Interviewer: The target is a lipocalin-like domain-containing protein from Bacteroides, possibly just one domain of it.

Target sequence: MKTMMKLFSFSLFTLLTLFTVTGCSDDDSDLTALIGESVWKGKLTSVFDGVSYENDVRIEFYQDGTGIFCEVKTEERYDEFTYQLSDNGIQFTTVREGAPLKGYWWLLECSDNQLSLRTHIGDEANYHLLEIERLR

Starting minibinder: SLSPEEERIIEEVIRRARARARGDPRLERVVERFARRAFGFPVEMVENFLRVVERYGDSEKADQALWSMKPRPQ

The predicted pose of the binder on its target:
């Protein structure tokens, strides 16, 4: 009887589909060369309990491993972060507890002009997705 | 310009969010930041925020939801 409420949590197909690992080519050599000193803009999709929000965002990566993240339309949503690159993603560290750009983000697509990053692989009810294009 | 009905809905959301956050200082701080801005959001977004607070009771998730909310166009 009461198990029906738990069933919706278990009926979700959470089988992690093997995502396409990279869009990066050997000509780009590695993520460091692509990300170094760069500026990107695009869309942040955030999903909370299955409810989706979209925001236009800008990200700046600096050579020294720091950066800024902000929502394009308002100055009030601004975070300073540090980052570490790995083979399959980017680890972000941001002081503010509720910053969206924090933790490990898996690289879904990577080319000279396009990046797609996602948190919480396998959780379709709670995650963030970043789909950004290079400005410089 | 919010209608009187919309204002009542937002006030009730604030009351419920505060009740849910009672005893959790981190969640209380997020709810108070929300409360200061609540009348600037579309009512649907305000109701969605309450849903996150009540379902999860988690300050990080609530603060991320608050960050994601867009104010009403001027």
């Amino acid at each position: 009887m009461k198990t029906m409420m738990k069933l919706f949590s278990f009926s979700l197909f959470t089988l992690l589909t093997l995502f396409t690992v990279t869009g990066c080519s050997d000509d780009d050599s590695d993520l460091t060369a692509l990300i170094g000193e760069s500026v990107w803009k695009g869309k942040l999709t955030s999903v909370f309990d299955g409810v989706s929000y979209e925001n236009d965002v800008r990200i700046e990566f600096y050579q020294d491993g720091t950066g800024i993240f902000c929502e394009v339309k308002t100055e009030e949503r601004y975070d300073e972060f540090t980052y570490q690159l790995s083979d399959n993603g980017i680890q972000f560290t941001t002081v503010r507890e509720g910053a969206p750009l924090k933790g490990y983000w898996w690289l879904l697509e990577c080319s000279d002009n396009q990046l797609s990053l996602r948190t919480h692989i396998g959780d379709e009810a709670n995650y963030h997705l970043l789909e950004i294009e290079r400005l410089r | 310009s919010l209608s009187p009905e919309e204002e009542r809905i937002i006030e009730e959301v604030i009351r419920r969010a505060r009740a849910r956050a009672r005893g959790d200082p981190r969640l209380e701080r997020v709810v108070e930041r929300f409360a200061r801005r609540a009348f600037g959001f579309p009512v649907e977004m305000v109701e969605n925020f309450l849903r996150v607070v009540e379902r999860y009771g988690d300050s990080e998730k609530a603060d991320q939801a608050l960050w994601s909310m867009k104010p009403r166009p001027q």

How does this design sit?

Designer: Mainly through helices 3 and 4. On helix 3, R51 and R55 form salt bridges with target D49. On helix 4, K61, Q64 and A65 touch target F48, while W67 nestles among target L44, N55, F69, E71, R77 and P100. All structures and outcomes here are computed predictions, not measurements.

Interviewer: What impact does the first change, M45Q, have on binding strength?

Designer: Predicted binding strength increases. On helix 3, methionine has no steady target contact, whereas glutamine rests against target Y53. Nearby, binder N48 gains hydrogen bonds to target Y53 and the F48 backbone, though binder R51 loses one to the D49 backbone. The gain may lie partly in that rearrangement. Q45 enters the baseline, the best design so far.

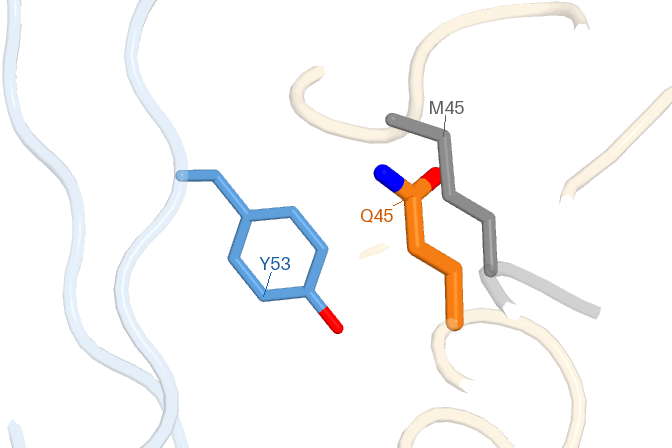
M45Q beside target Y53, with the old side chain gray, the new one orange and target residues blue, as in all the close-ups. Here and below, any dashes link polar atoms that lie close in one sampled model; the text counts only contacts that most of the models share.

Interviewer: How does R55T alter the interaction?

Designer: The modelled interaction is greatly diminished. This helix 3 arginine lies against target D49 and pairs with its charge; short, neutral threonine hardly reaches it. The new contacts of binder Q45 and N48 disappear too, and those gained elsewhere evidently don't compensate. We keep R55.

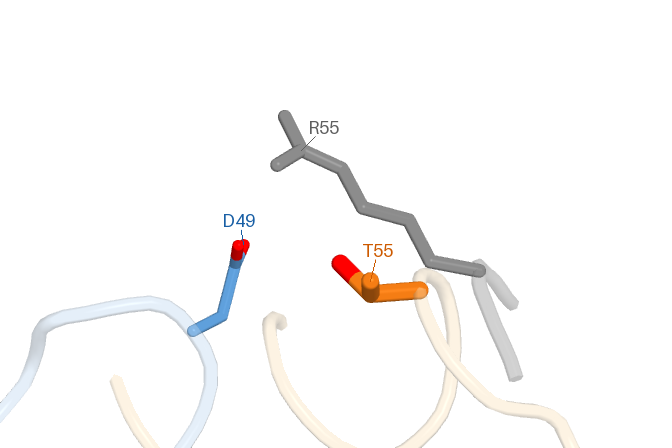
R55T with target D49.

Interviewer: Is R51K/D63S likely to strengthen binding?

Designer: No, it probably weakens it severely. In the baseline, R51 forms a salt bridge with target D49, and D63, on helix 4, touches target G98 and hydrogen-bonds to its backbone. The variant has no reliable placement on the target. Lysine keeps the charge but alters its geometry, and serine shortens the reach, so either could be responsible. Neither is kept.

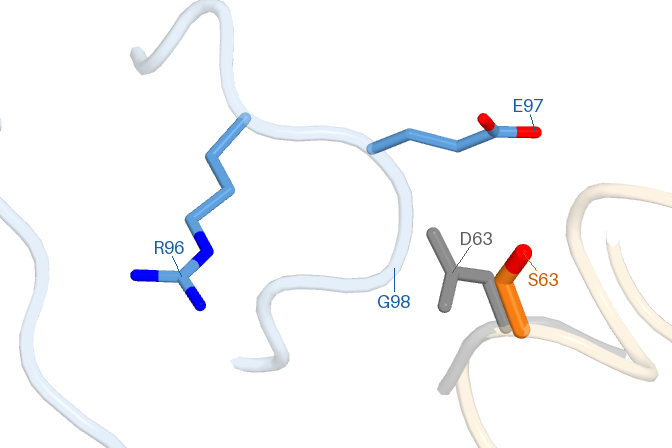
D63S near target R96, E97 and G98.

Interviewer: How does S68N change affinity?

Designer: It probably lowers it sharply, and no dependable bound structure emerges. Serine, on helix 4, sits against target Y53 while its backbone hydrogen-bonds to target N55. I infer that such a close approach leaves little room for a larger side chain.

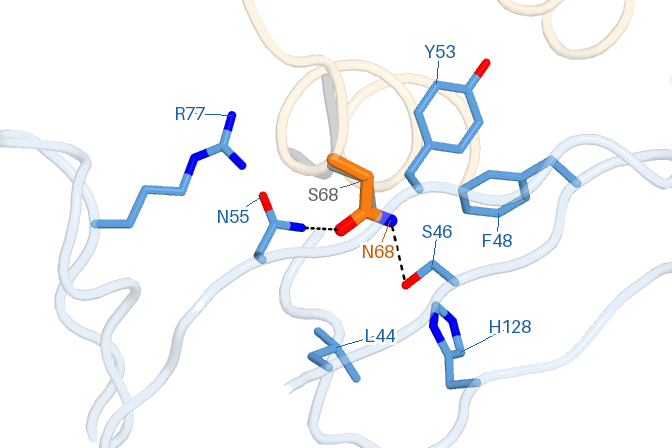
S68N among target L44, S46, F48, Y53, N55, R77 and H128.

Interviewer: Would W67I hurt how the binder sticks?

Designer: Yes, it's predicted to hurt badly, leaving the binder's position uncertain. Tryptophan spreads its rings across the patch around target L44, F69 and P100, and its backbone hydrogen-bonds to target R77. Isoleucine is also hydrophobic, but presumably too small and branched to cover that surface.

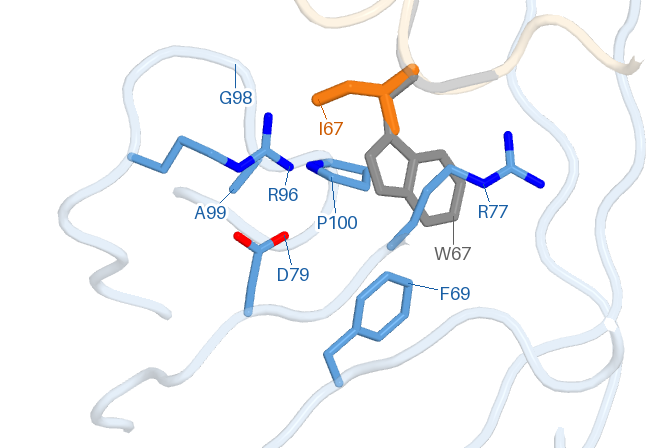
W67I laid onto the earlier design's pose, near target F69, R77, R96 and P100.

Interviewer: How does R51Q/R55E affect the thermodynamic favourability of binding?

Designer: It goes far down in the prediction, with no convincing complex. Both arginines pair with target D49. This trial neutralizes one and reverses the other's charge, so attraction plausibly becomes repulsion, although the two effects can't be separated.

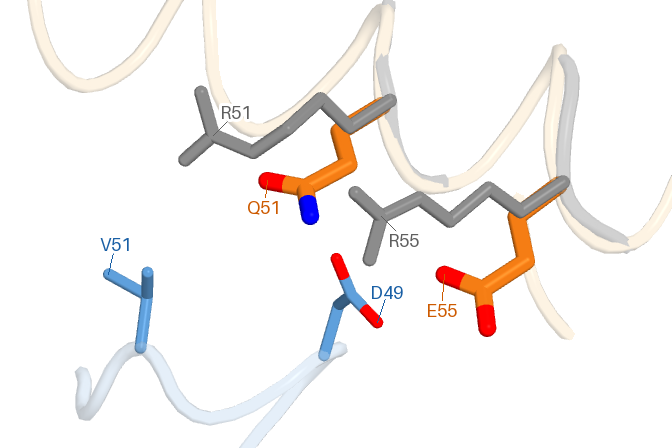
R51Q/R55E laid onto the earlier design's pose, beside target D49 and V51.

Interviewer: What impact does S68Y have?

Designer: Predicted binding strength decreases steeply. Serine's snug fit by target Y53 and N55 gives way to an unresolved binding mode. Asparagine and tyrosine differ greatly in chemistry, but both are larger than serine, which points to crowding.

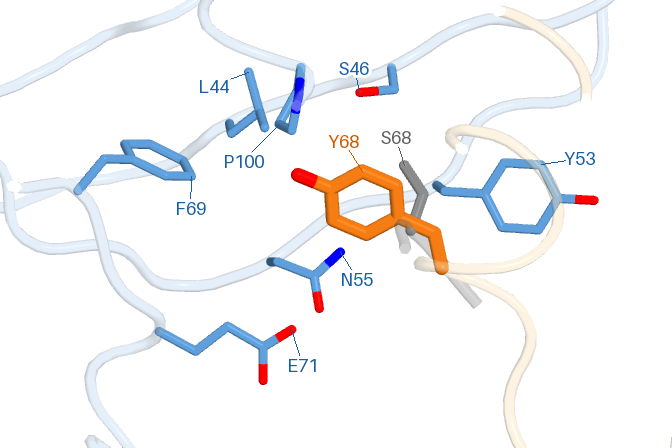
S68Y among target L44, S46, Y53, N55, F69, E71 and P100.

Interviewer: How does A65W alter the interaction?

Designer: The computed interaction is much diminished. Alanine, on helix 4, touches target F48; with tryptophan, the binder finds no trustworthy pose. An aromatic neighbour can suit a ring, but this one is probably too bulky for the space. The baseline still carries only M45Q.

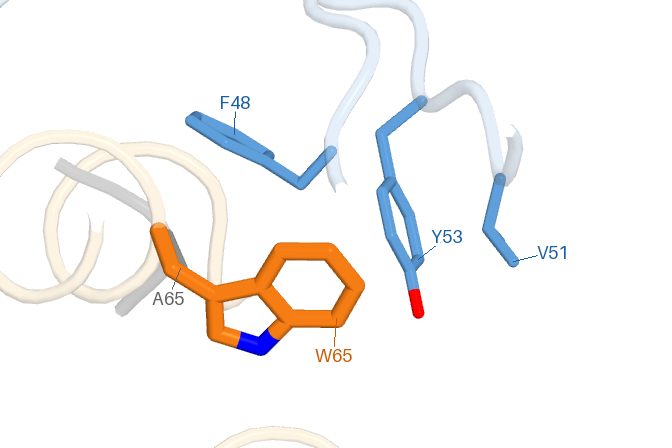
A65W near target F48, V51 and Y53.

Interviewer: Is N48H/D63A likely to strengthen binding?

Designer: Yes, likely. On helix 3, histidine keeps asparagine's hydrogen bonds to target Y53 and the F48 backbone, and extends its packing from target V51 to both aromatic rings. Alanine at 63 trades the target G98 contacts for one with E97, removing a negative charge near that acid. Binder R33 gains a salt bridge to E97, and binder R51 recovers its bond to the D49 backbone. Less helpfully, binder S59 loses its bond to E97, and binder E60 comes close to that like charge. Both changes join the baseline, and neither can take sole credit.

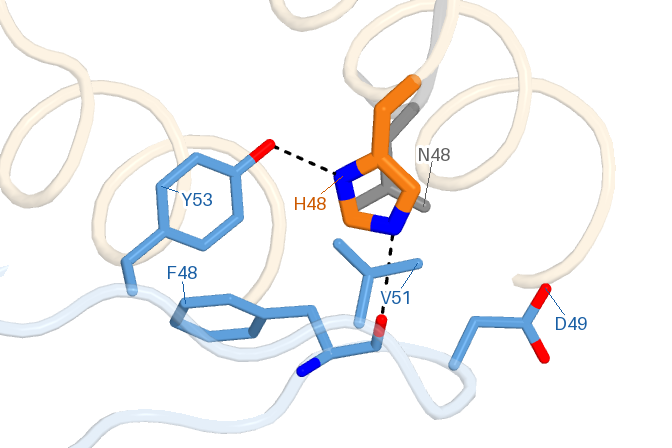
N48H with target F48, D49, V51 and Y53.

Interviewer: How does A65L change affinity?

Designer: It probably raises it. Alanine reaches only target F48, while leucine touches both F48 and Y53. Binder M69 also settles against Y53, giving up a backbone hydrogen bond to target R77. A medium-sized hydrophobic side chain seems to fill space that tryptophan would overcrowd. L65 is carried forward.

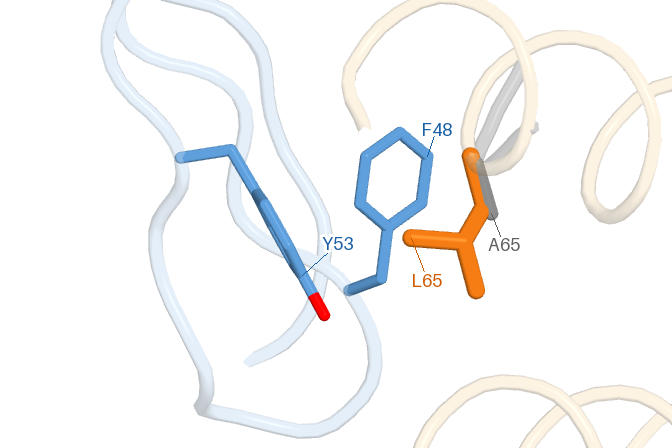
A65L with target F48 and Y53.

Interviewer: Would H48F hurt how the binder sticks?

Designer: Yes, it's predicted to hurt a great deal. Phenylalanine still contacts target F48, V51 and Y53, and adds D49, but its ring cannot make histidine's hydrogen bonds. Binder R51 also loses its bond to the D49 backbone. Packing alone appears insufficient here, so H48 stays.

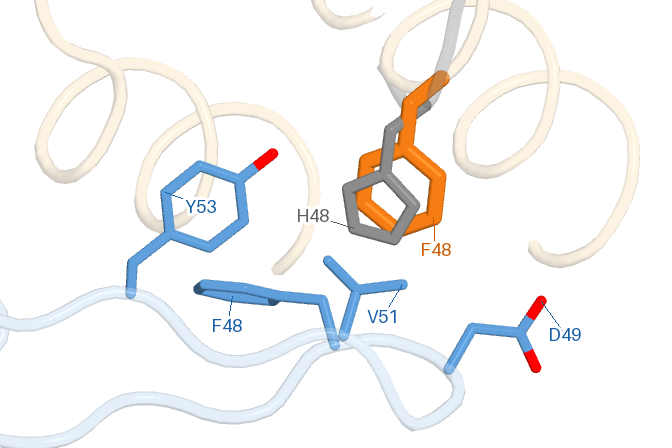
Binder H48F with target F48, D49, V51 and Y53.

Interviewer: How does K70R affect the favourability of binding?

Designer: It is essentially unaffected in the model. In the loop after helix 4, either residue hydrogen-bonds to the backbone of target E54. Arginine loses lysine's contact with target N55 and approaches the positive target K73, while binder M69 regains its bond to target R77. These shifts may cancel, and the baseline keeps lysine.

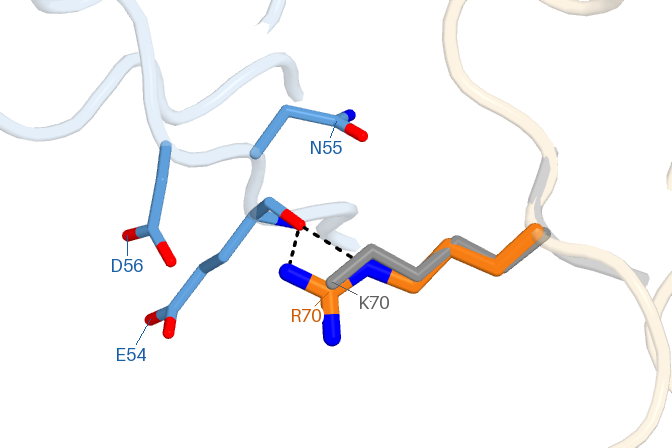
K70R near target E54, N55 and D56.

Interviewer: What impact does R26K have?

Designer: Predicted binding strength is about the same. From helix 2, either side chain only grazes target E97, so a swap that preserves charge has little to disturb. Binder E60 no longer sits so near E97, without evident benefit. R26 stays.

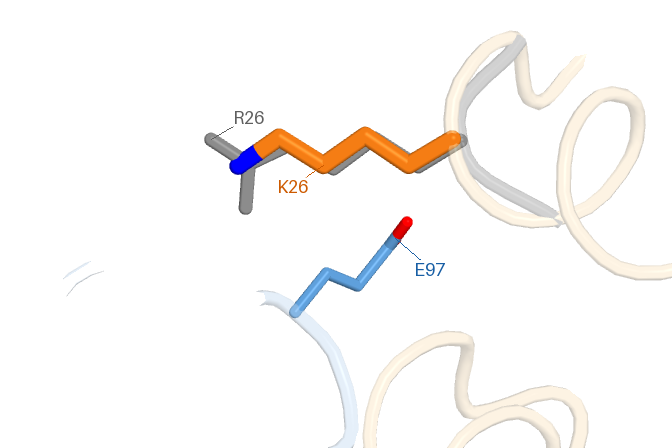
R26K with target E97.

Interviewer: How does H48L alter the interaction?

Designer: The predicted interaction is diminished, though less than with phenylalanine. Leucine touches target V51 and Y53, but loses target F48 and histidine's hydrogen bonds. Binder R51, K61 and S68 each lose a contact as well. Both nonpolar replacements suggest that hydrogen bonding matters here, though the contacts don't explain why leucine costs less.

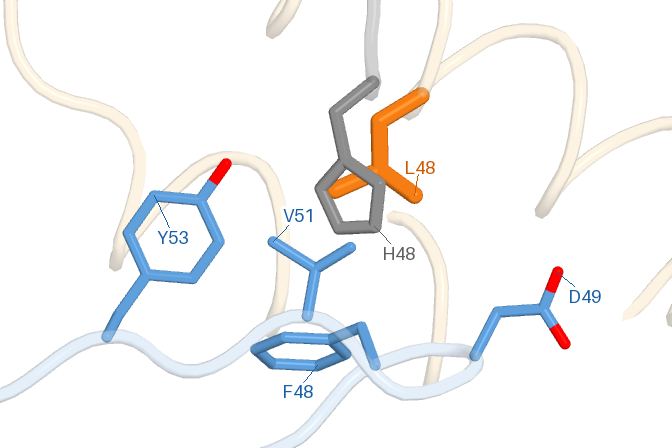
H48L with target F48, D49, V51 and Y53.

Interviewer: Is L65M likely to strengthen binding?

Designer: No, it's probably neutral. Methionine spans target F48 and Y53 as leucine does. Binder R51's bond to the D49 backbone and binder M69's contact with Y53 both go, at little apparent cost. Size and hydrophobicity seem to matter more than exact shape. Leucine stays.

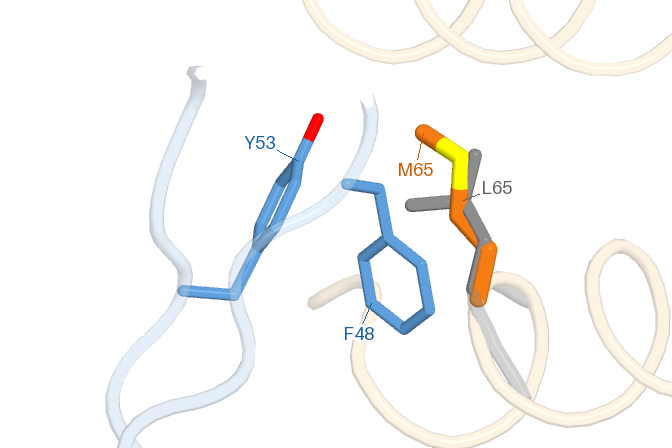
L65M with target F48 and Y53.

Interviewer: How does Q45M, restoring the original residue, change affinity?

Designer: It probably leaves it much the same. In this baseline, methionine reaches target Y53 just as glutamine does, although binder M69 loses touch with that ring. Glutamine's earlier advantage therefore seems to depend on the surrounding residues. We keep Q45.

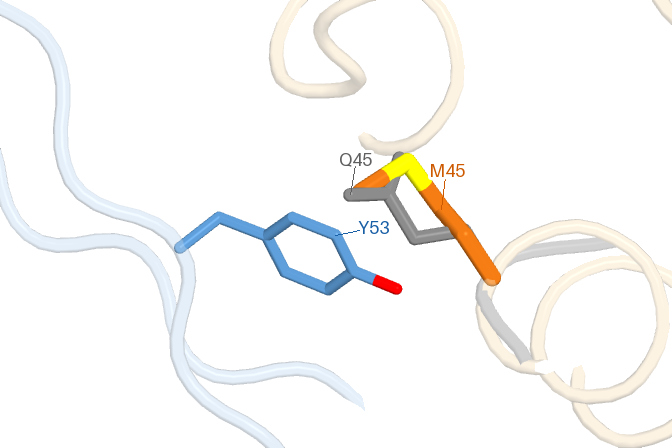
Q45M with target Y53.

Interviewer: Which design comes out best overall?

Designer: The one carrying M45Q/N48H/D63A/A65L. It is predicted to bind far better than the start, with a confidently modelled interface.

Final sequence: SLSPEEERIIEEVIRRARARARGDPRLERVVERFARRAFGFPVEQVEHFLRVVERYGDSEKAAQLLWSMKPRPQ

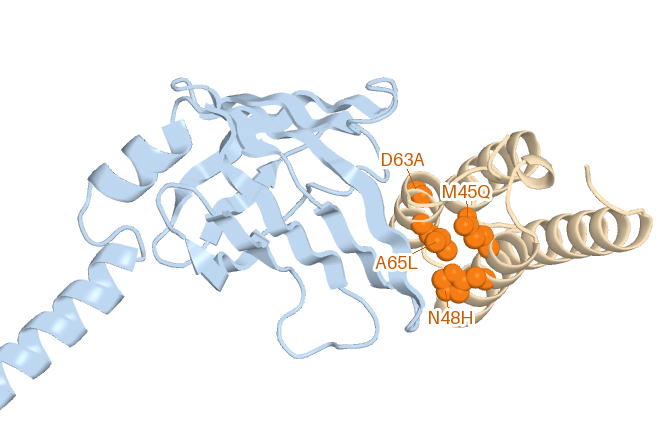
The whole final complex, with the target pale blue, the binder pale orange and side chains that differ from the start as orange spheres.

Interviewer: What does this target want from a binder?

Designer: The predictions favour covering target F48 and Y53 with a medium hydrophobic side chain at binder position 65, leucine or methionine, and one at 48 that both packs and hydrogen-bonds, such as histidine. They favour tryptophan at 67 for the patch around target F69 and P100, and small serine at 68. Target D49 appears to want arginine at 55, and possibly at 51, which is only tested in paired changes. Alanine at 63 suits the target E97 loop, at least alongside H48. Positions 26, 45 and 70 tolerate the swaps tried in the final design.

The predictions argue against stripping positive charge from around target D49, making binder position 48 purely nonpolar, shrinking 67, enlarging 68 or putting something as bulky as tryptophan at 65.